# Shaping an antibody Fv against a phage tail collar domain

A glutamine projected from a helix of the target into a cluster of tyrosine, histidine and serine side chains on the antibody light chain. The target was the Phage Tail Collar domain protein of Azospirillum lipoferum, and the binder was a 220-residue Fv. Every structure and every judgment of binding here came from computation, not experiment.

Target sequence: MMEYLISDIILLACSYVPESFLPCDGSIVPIAQYQALYSLIGTQYGGDGRTTFGLPNLKGKEPLPTLHYVICYNGYYPPRPA

Starting Fv: VH: DVQLQESGPSLVKPSQTLSLTCSVTGDSIKIYIISWIRKFPGNRLEYMGYVINRRSPGYNPSLKSRISITRDTSKNQYYLDLNSVTTEDTATYYCANENLDYWGQGTLVTVSA VL: DIVLTQSPATLSVTPGNSVSLSCRASQSDVRYSHWYQQKSHESPRLLIKYASKAESGIPSRFRGRGRGTRFRLSINSVETEDFGMYFCQQSSDFPRTFGGGTKLEIK

A model of the two together, with the target as the first chain:
């Protein structure tokens, strides 16, 4: 069974966003719901850093118009050096 | 399966620090955030805060001057310290993961003289 | 903080009948709401996430709906194991907050 790291960005051909992923559409989302993802990407894509943060915006960056990028918010936490 | 278990004293005197441990066992590789929640007599639930993998914790503003949530990086253990307790801190204390879908069994802490 | 108001505080029901529990948020457009069950001497159990998505293993008699500030949990044909406390919870704003609960008890 394949597992993803939180913050992995993948390119999908299906028309829906799978479980454990959010669209890379630049949305502003709540920290309370996505605490692990916030700890990794911070506010570099927007948000106020108090209650919200932003997702990467990759709309229009796809190789074909029928593809879309998604970001993992629930999976393995990327390990960091001690 | 992931298992969470709270441990610590069941009785704490007013003005002391309430200190609890959350131990994570089983398939613990999927647990990166531990939250602490308490349930008061009368069934009111309060989200206290969270800690993630050696990074900044987030605390409920109502507790911000009294609460500390930490992790032992050498173990799968997470700690809650609540300073300067009063009888109003009497509650059942739970640890849970980020999505609040895995919960420990809870431990009743009574604050009494 | 977002305040969640649950009603009714207590529901008395005969097994086999259906019930509906309500939760109202103090702010408009609370998009991240969830429902928990807590039986006596047990920890809370997540039933419904994101207003309407049942958690894995939850019986189909549990259904959630909600829009804006109003959220409901329906239990069709209540079974004896369903009695206990039910809480709504929100994650649209930090800190997460819970409703005051609805006690589901046998008539």
């Amino acid at each position: 069974m394949m597992e993803y790291l939180i913050s992995d960005i993948i390119l999908l051909a299906c028309s829906y966003v799978p479980e454990s992923f959010l669209p890379c559409d630049g949305s502003i989302v709540p920290i309370a719901q996505y605490q692990a993802l916030y700890s990794l990407i911070g506010t570099q894509y927007g948000g106020d850093g108090r209650t919200t943060f932003g997702l990467p915006n990759l709309k229009g960056k796809e190789p074909l118009p029928t593809l879309h990028y998604v970001i993992c918010y629930n999976g393995y936490y990327p390990p960091r050096p001690a | 399966d992931v298992q969470l278990q709270e441990s610590g004293p069941s009785l704490v005197k007013p003005s002391q620090t309430l200190s609890l441990t959350c131990s994570v066992t089983g398939d613990s590789i999927k647990i990166y955030i531990i939250s602490w929640i308490r349930k008061f007599p009368g069934n009111r639930l309060e989200y206290m805060g969270y800690v993630i993998n050696r990074r900044s914790p987030g605390y409920n503003p109502s507790l911000k001057s009294r609460i500390s949530i930490t992790r032992d990086t050498s173990k799968n253990q997470y700690y809650l310290d609540l300073n300067s307790v009063t009888t109003e801190d009497t509650a059942t204390y739970y640890c849970a993961n980020e999505n609040l879908d895995y919960w420990g069994q809870g431990t009743l802490v009574t604050v009494s003289a | 903080d977002i305040v969640l108001t649950q009603s009714p505080a207590t529901l008395s029901v005969t097994p086999g009948n259906s019930v509906s529990l309500s939760c109202r948020a103090s702010q408009s457009d609370v998009r991240y709401s969830h429902w928990y069950q807590q039986k006596s001497h047990e920890s809370p159990r997540l039933l419904i996430k994101y207003a309407s998505k049942a958690e894995s293993g939850i019986p189909s008699r549990f259904r959630g709906r909600g829009r804006g500030t109003r959220f409901r949990l329906s239990i069709n044909s209540v079974e004896t194991e369903d009695f206990g406390m039910y809480f709504c919870q929100q994650s649209s704003d930090f800190p997460r907050t819970f409703g005051g609960g609805t006690k589901l008890e046998i008539k």

Numbering runs sequentially along each chain rather than by an antibody scheme, and binder residues are marked heavy or light. The glutamine was target Q33. Beside it, the heavy chain covered target Q35 and A36 and reached a loop carrying target Y76 and Y77. Each mutant was compared with the parent sequence, the best design up to that point, and its mutations were carried forward only if it replaced that parent.

## The heavy-chain loops and the target helix

The heavy K30R mutant looked like a wash in the predictions. Lysine at this CDR-H1 position formed a salt bridge with target E3, and arginine did the same. Either positive side chain apparently served.

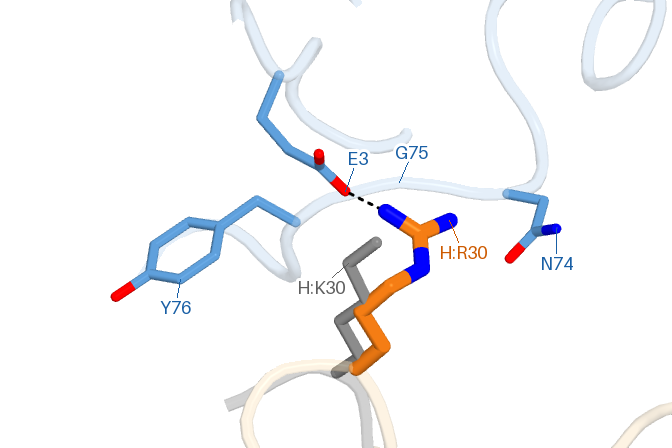
Heavy K30R is shown near target E3 and Y76, with the old side chain gray, the new one orange and target residues blue. Dashes in these pictures mark polar contacts in a single prediction; the text follows the consensus of the predictions, so the two can differ.

The computed binding call for heavy I52Q/light S91T was a loss. Heavy I52 had rested against target A36, S39 and Y77, while light S91 lay against target A32 and Q33 and hydrogen-bonded to the latter. The mutant could not be placed reliably. A polar amide may have suited the largely nonpolar patch poorly, or threonine's methyl group may have crowded the helix.

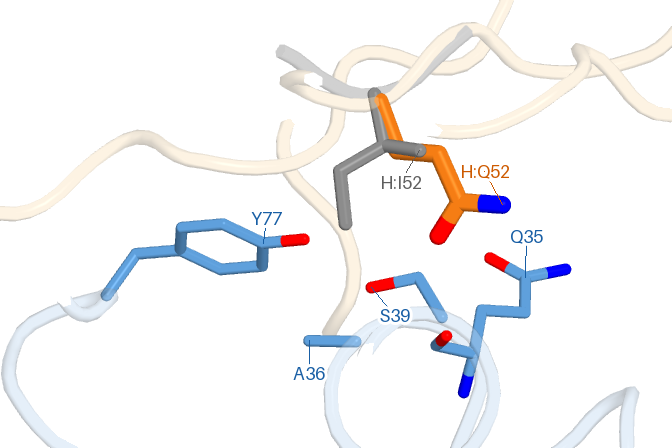
Heavy I52Q is laid onto the parent's pose beside target A36, S39 and Y77.

Heavy N99D yielded a binder predicted to be about equivalent to the parent sequence. Asparagine and aspartate both only grazed target Q33 and N74, so this CDR-H3 position was probably too peripheral for the added charge to matter.

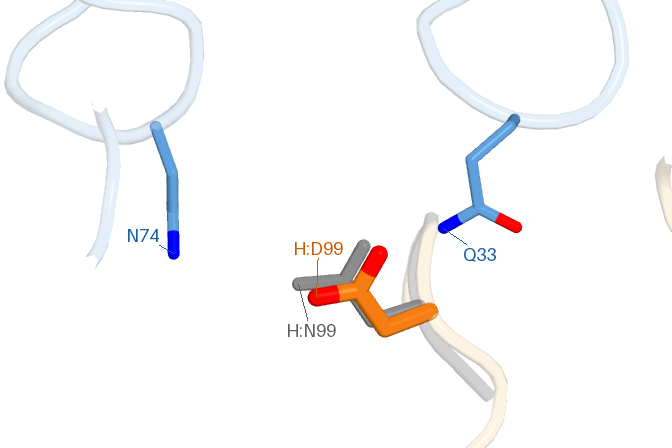
Heavy N99D is shown with target Q33 and N74.

As a result of heavy I33V, predicted affinity was gained, and this mutant became the parent sequence. Isoleucine in CDR-H1 had touched target Q35 and A36, whereas valine touched only A36. Removing one carbon may have let the loop settle more comfortably on the helix, although the contacts alone did not explain the gain.

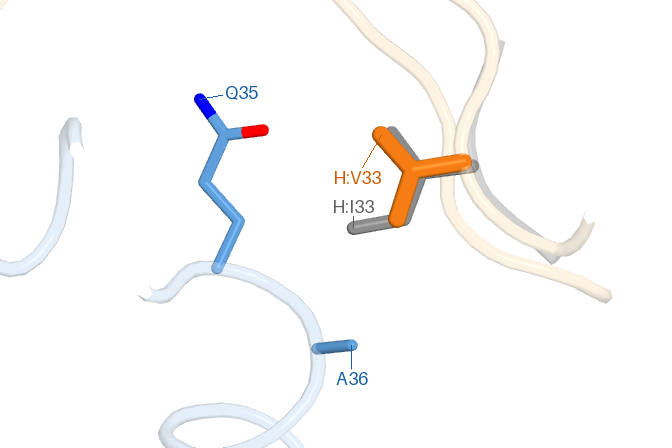
Heavy I33V is shown with target Q35 and A36.

## CDR-H3, CDR-L3 and their flanking residues

The thing to know about heavy E98G/light K49R was that it greatly weakened the modelled interaction. Heavy E98 had hydrogen-bonded to the backbone of target Q35 and A36, and light K49 had formed a salt bridge with target E19. No dependable pose emerged for the mutant. A carboxylate is a good partner for exposed backbone NH groups, and glycine has no side chain to offer them. That made heavy E98G the likelier cause, though it was not tested alone.

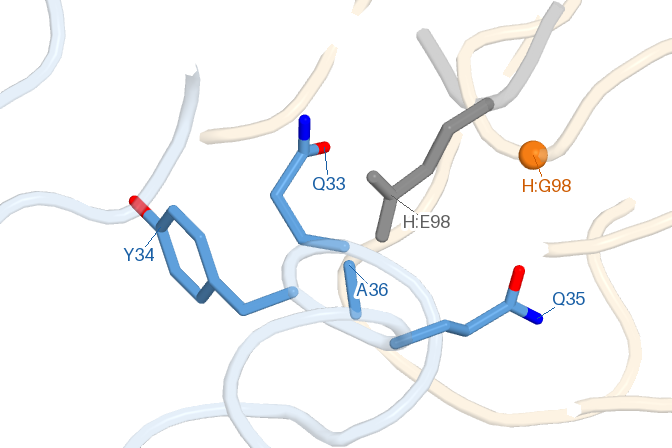
Heavy E98G is shown beside target Q33 through A36.

The light S91A mutant looked neither better nor worse in the calculation and was set aside. Alanine remained against target A32 and Q33 but gave up serine's hydrogen bond to Q33. The hydroxyl therefore seemed dispensable at this CDR-L3 position.

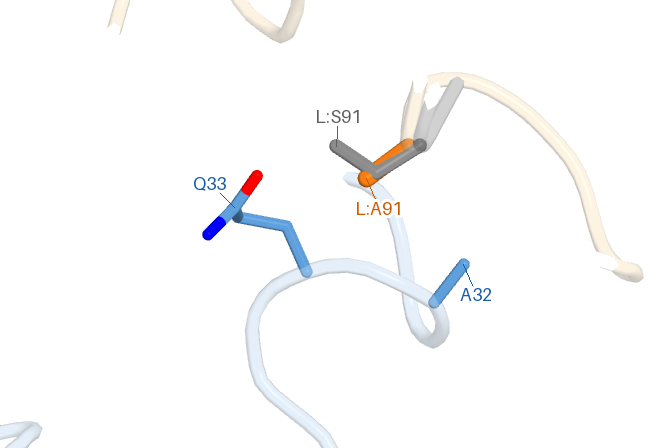
Light S91A is shown with target A32 and Q33.

The predicted binding call for heavy Y50A/E98Y was a large loss. Heavy Y50 had lain against target Q35, whose backbone was held by heavy E98. The mutant stripped away one ring and put another in place of the carboxylate, and its position on the target was uncertain. Either mutation could have disrupted the fit around target Q35.

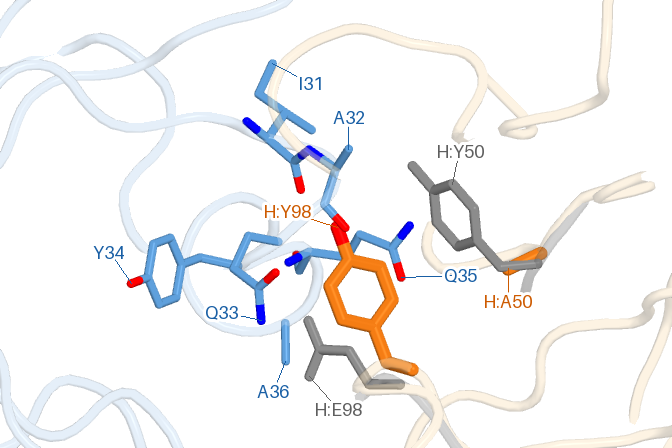
Heavy Y50A/E98Y is laid onto the parent's pose near target I31 through A36.

Heavy Y32E/light S91T yielded what was expected to be a far looser binder. Heavy Y32 had contacted target I6, A36 and Y77, a largely hydrophobic surface where burying a charge would be costly. Threonine again replaced light S91 next to target Q33. With no trustworthy model of this complex, neither mutation could be singled out.

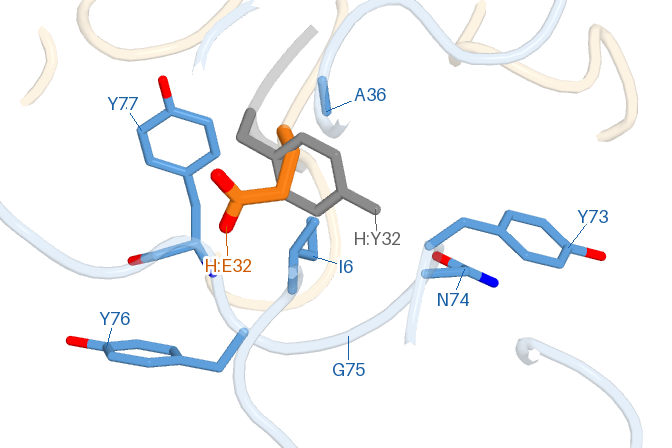
Heavy Y32E is laid onto the parent's pose among target I6, A36 and Y77.

## The tyrosine loop and the light-chain side of the helix

As a result of heavy I29R/heavy R55Q/light S91A, computed affinity rose, and all three mutations entered the parent sequence. Heavy R29 kept isoleucine's contact with target Y76 and added a hydrogen bond to it. Heavy R55 had touched target S39 but lay near the like charge of target R80, whereas glutamine made no lasting contact. Light A91 again lacked serine's hydrogen bond, and light D93 lost contact with target T51. Because light S91A alone had been neutral, the gain plausibly came from the new hydrogen bond, the relief of repulsion, or both.

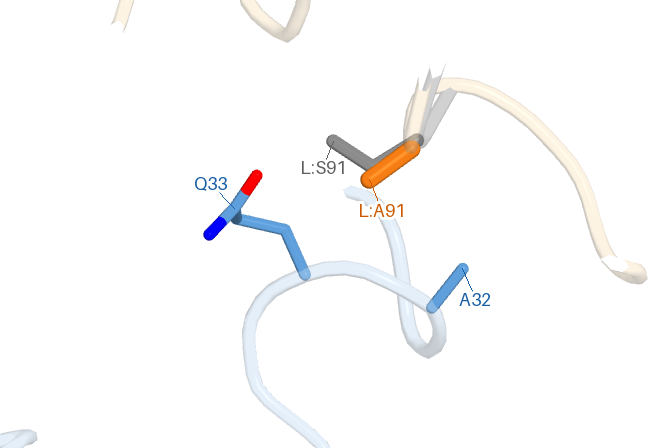
The light S91A mutation of this mutant is shown beside target A32 and Q33.

The main point about heavy R29Q/light R96Y was that it sharply weakened the predicted interaction. It removed two hydrogen-bonding arginines: heavy R29 had engaged target Y76, and light R96 the backbone of target A32. The mutant had no convincing pose, so poor reach by glutamine and crowding by tyrosine both remained conjectures.

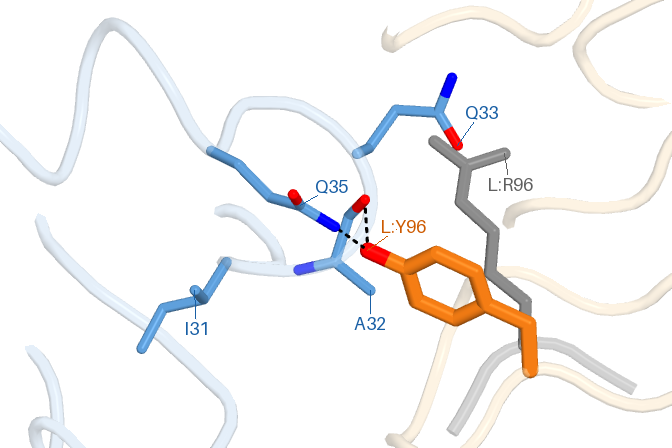
Light R96Y is shown with target A32, Q33 and Q35.

The heavy N53S/heavy E98H/light R96H mutant looked like a step backward in the predictions. Heavy S53 settled against target Y77, which asparagine had only brushed, and light H96 kept the bond to the target A32 backbone. Heavy H98 hydrogen-bonded to target Q35 and the Q33 backbone, but glutamate's bonds to the Q35 and A36 backbone were gone. Light A91 gained a backbone bond to target Q33 while leaving A32, and heavy V33 left target A36. The new contacts apparently did not repay the old ones.

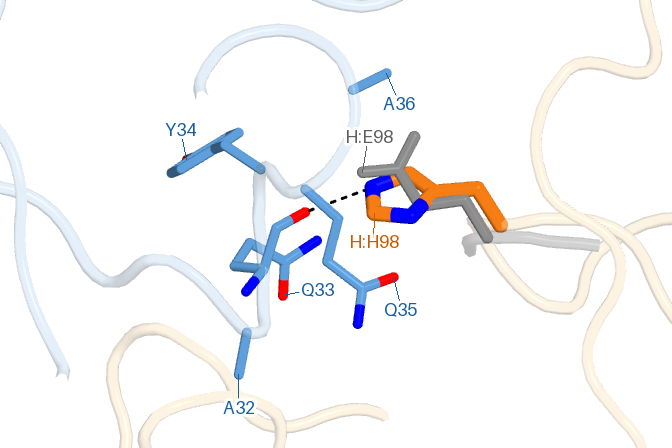
Heavy E98H is shown with target Q33, Q35 and A36.

The modelled binding call for light Y32L/Y50S/F94V was a large loss. Light Y32 had spread across target P30, Q33 and Y34, and light Y50 had flanked target Q33. Neither replacement held a stable contact. Light V94 only skimmed target A32, where phenylalanine had rested. Broad aromatic faces probably enclosed this part of the helix in a way that smaller side chains could not.

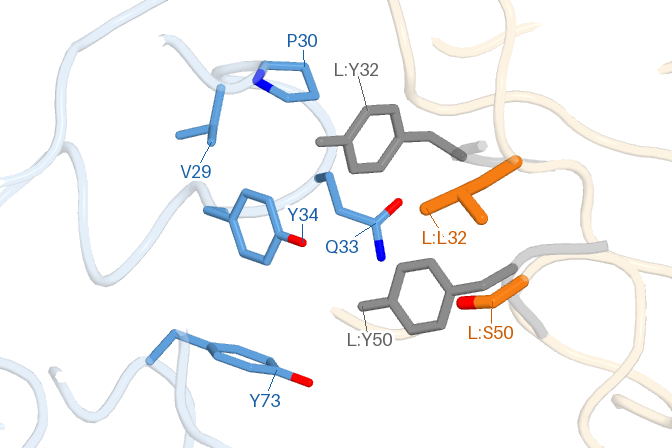
Light Y32L/Y50S is shown near target P30, Q33 and Y34.

Heavy Y32A/R54D yielded a binder predicted to be far tighter, and it became the parent sequence. Heavy Y32 had touched target I6, A36 and Y77 and hydrogen-bonded to N74, but alanine kept only the Y77 contact. Neither residue at heavy position 54 engaged the target steadily. Across the interface, light A91 gained a backbone-to-backbone hydrogen bond with target Q33, and light D93 regained target T51. Removing the ring may have let the Fv seat differently, or the charge reversal may have acted at a distance. The two effects were not separated.

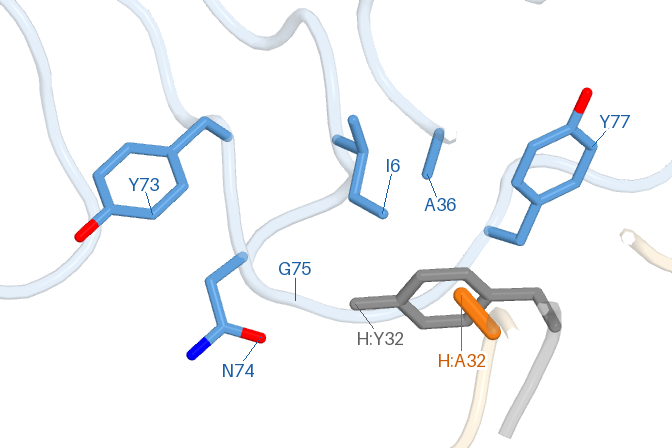
Heavy Y32A is shown with target I6, A36, N74 and Y77.

## CDR-L3 and the packing around the helix

As a result of light H34Y/Y50I/F94W, much predicted affinity was lost. Light Y34 preserved histidine's hydrogen bond to target Q33, but light I50 scarcely reached the glutamine that tyrosine had flanked. Light W94 made fuller contact with target A32 than phenylalanine had, and heavy Y47 gained a hydrogen bond to target Q35. Losing the ring at light position 50, or adding bulk at the other two, may have outweighed those additions.

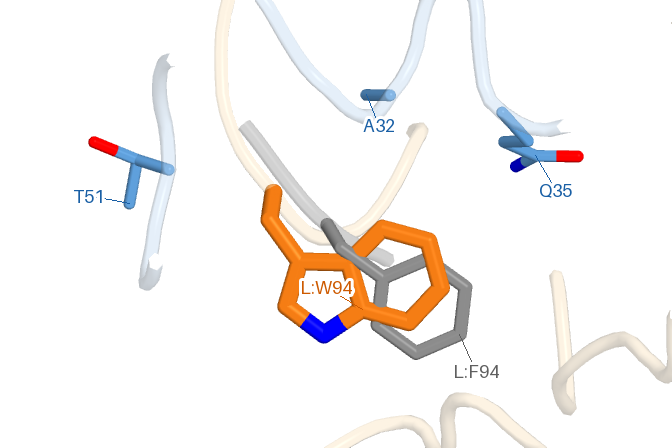
Light F94W is shown with target A32, Q35 and T51.

The thing to note about heavy V33I/heavy I52T/light R96Q was that it weakened the computed interaction. Heavy I33 touched target Q35 again, reversing an earlier favorable mutation. Heavy I52 had spanned target Q35, A36, S39 and Y77, whereas threonine reached only Y77. Light Q96 kept the bond to the target A32 backbone and, like heavy Y47, added one to target Q35. Heavy D54 met target Y77, but heavy D27 and K30 lost their contacts with Y76. Poorer heavy-chain packing was a plausible cause.

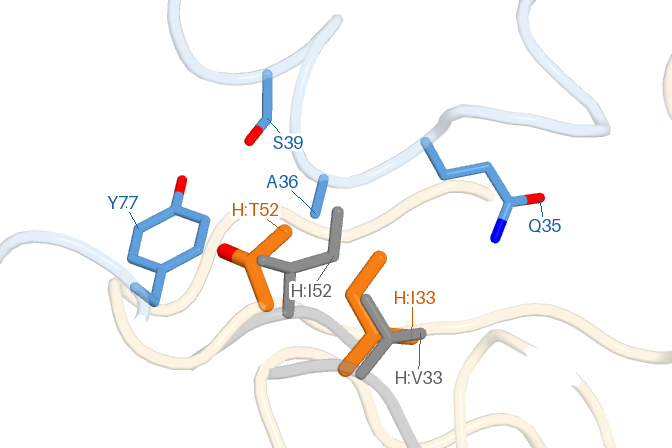
Heavy V33I/I52T is shown with target Q35, A36, S39 and Y77.

The heavy S56Q/light D93R mutant looked like a long step backward in the calculation. Heavy position 56 made no persistent contact before or after. Light D93 had lain against target T51, but arginine merely grazed target A32, and light Y32 lost its hold on target P30, Q33 and Y34. The long, positive side chain may have disturbed that tyrosine's packing.

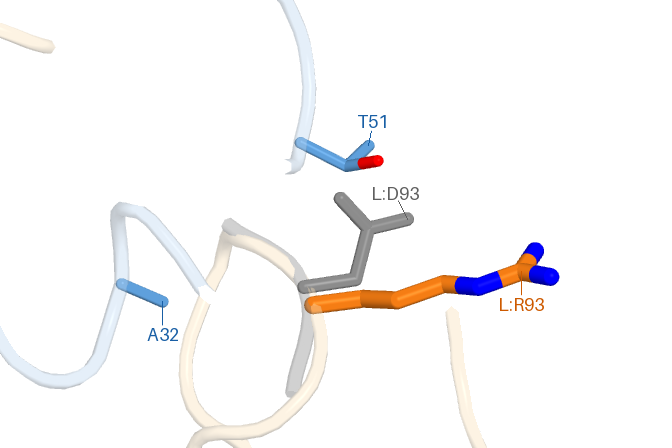
Light D93R is shown with target A32 and T51.

The predicted binding call for light A91F/F94L was a large loss. Light F91 still touched target Q33 but lacked alanine's backbone hydrogen bond, while light L94 packed more fully against target A32. Heavy R29 gained a salt bridge with target E3, and light Y50 a hydrogen bond to target Y34. However, heavy D27 and K30 left target Y76, and light Y32 left target P30. Such scattered changes suggested that bulk at light position 91 had shifted the whole Fv.

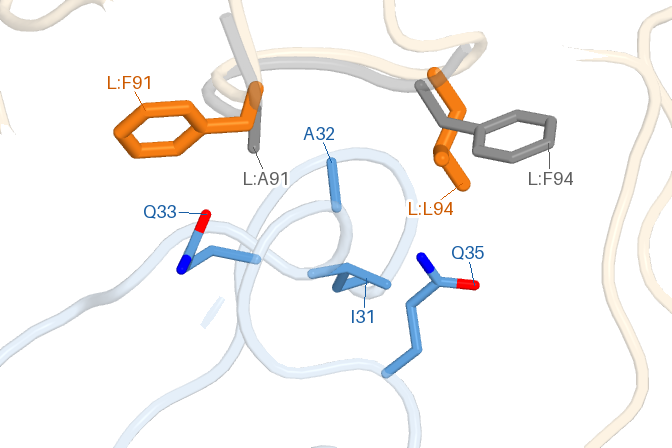
Light A91F/F94L is shown with target A32, Q33 and Q35.

## The whole interface

The best design carried heavy I29R/Y32A/I33V/R54D/R55Q and light S91A. It was predicted to bind far better than the starting Fv, and its interface was modelled with confidence.

Final Fv: VH: DVQLQESGPSLVKPSQTLSLTCSVTGDSRKIAVISWIRKFPGNRLEYMGYVINDQSPGYNPSLKSRISITRDTSKNQYYLDLNSVTTEDTATYYCANENLDYWGQGTLVTVSA VL: DIVLTQSPATLSVTPGNSVSLSCRASQSDVRYSHWYQQKSHESPRLLIKYASKAESGIPSRFRGRGRGTRFRLSINSVETEDFGMYFCQQASDFPRTFGGGTKLEIK

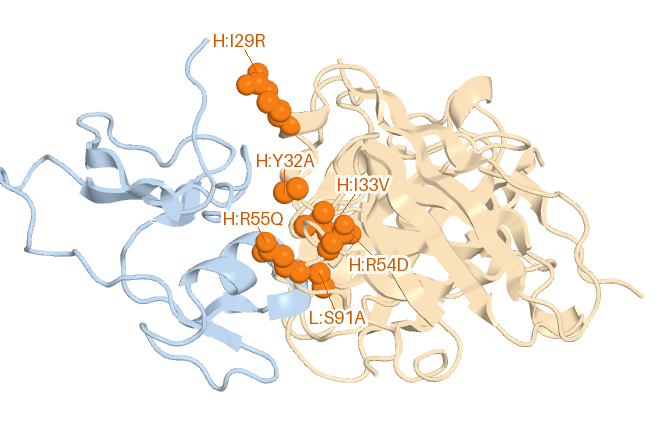
The final complex is shown with the target pale blue, the binder pale orange and the side chains that differ from the start as orange spheres.

The predictions favored a binder that held the helix backbone, with heavy E98 bonding to target Q35 and A36 and light R96 to target A32. Around target Q33, they favored the rings of light Y32 and Y50, a hydrogen-bonding light H34 and a small residue at light position 91. At the edges, light D93 met target T51 and light K49 paired with target E19.

On the heavy chain, the favored arrangement placed compact hydrophobic side chains, heavy A32, V33 and I52, over target A36 and Y77, with heavy R29 hydrogen-bonding to target Y76. The predictions argued against replacing heavy E98, making heavy position 52 polar, putting a charge at heavy position 32, removing the light-chain tyrosines, enlarging light position 91 or placing arginine at light position 93. Each of those cautions rested on mutants carrying more than one mutation.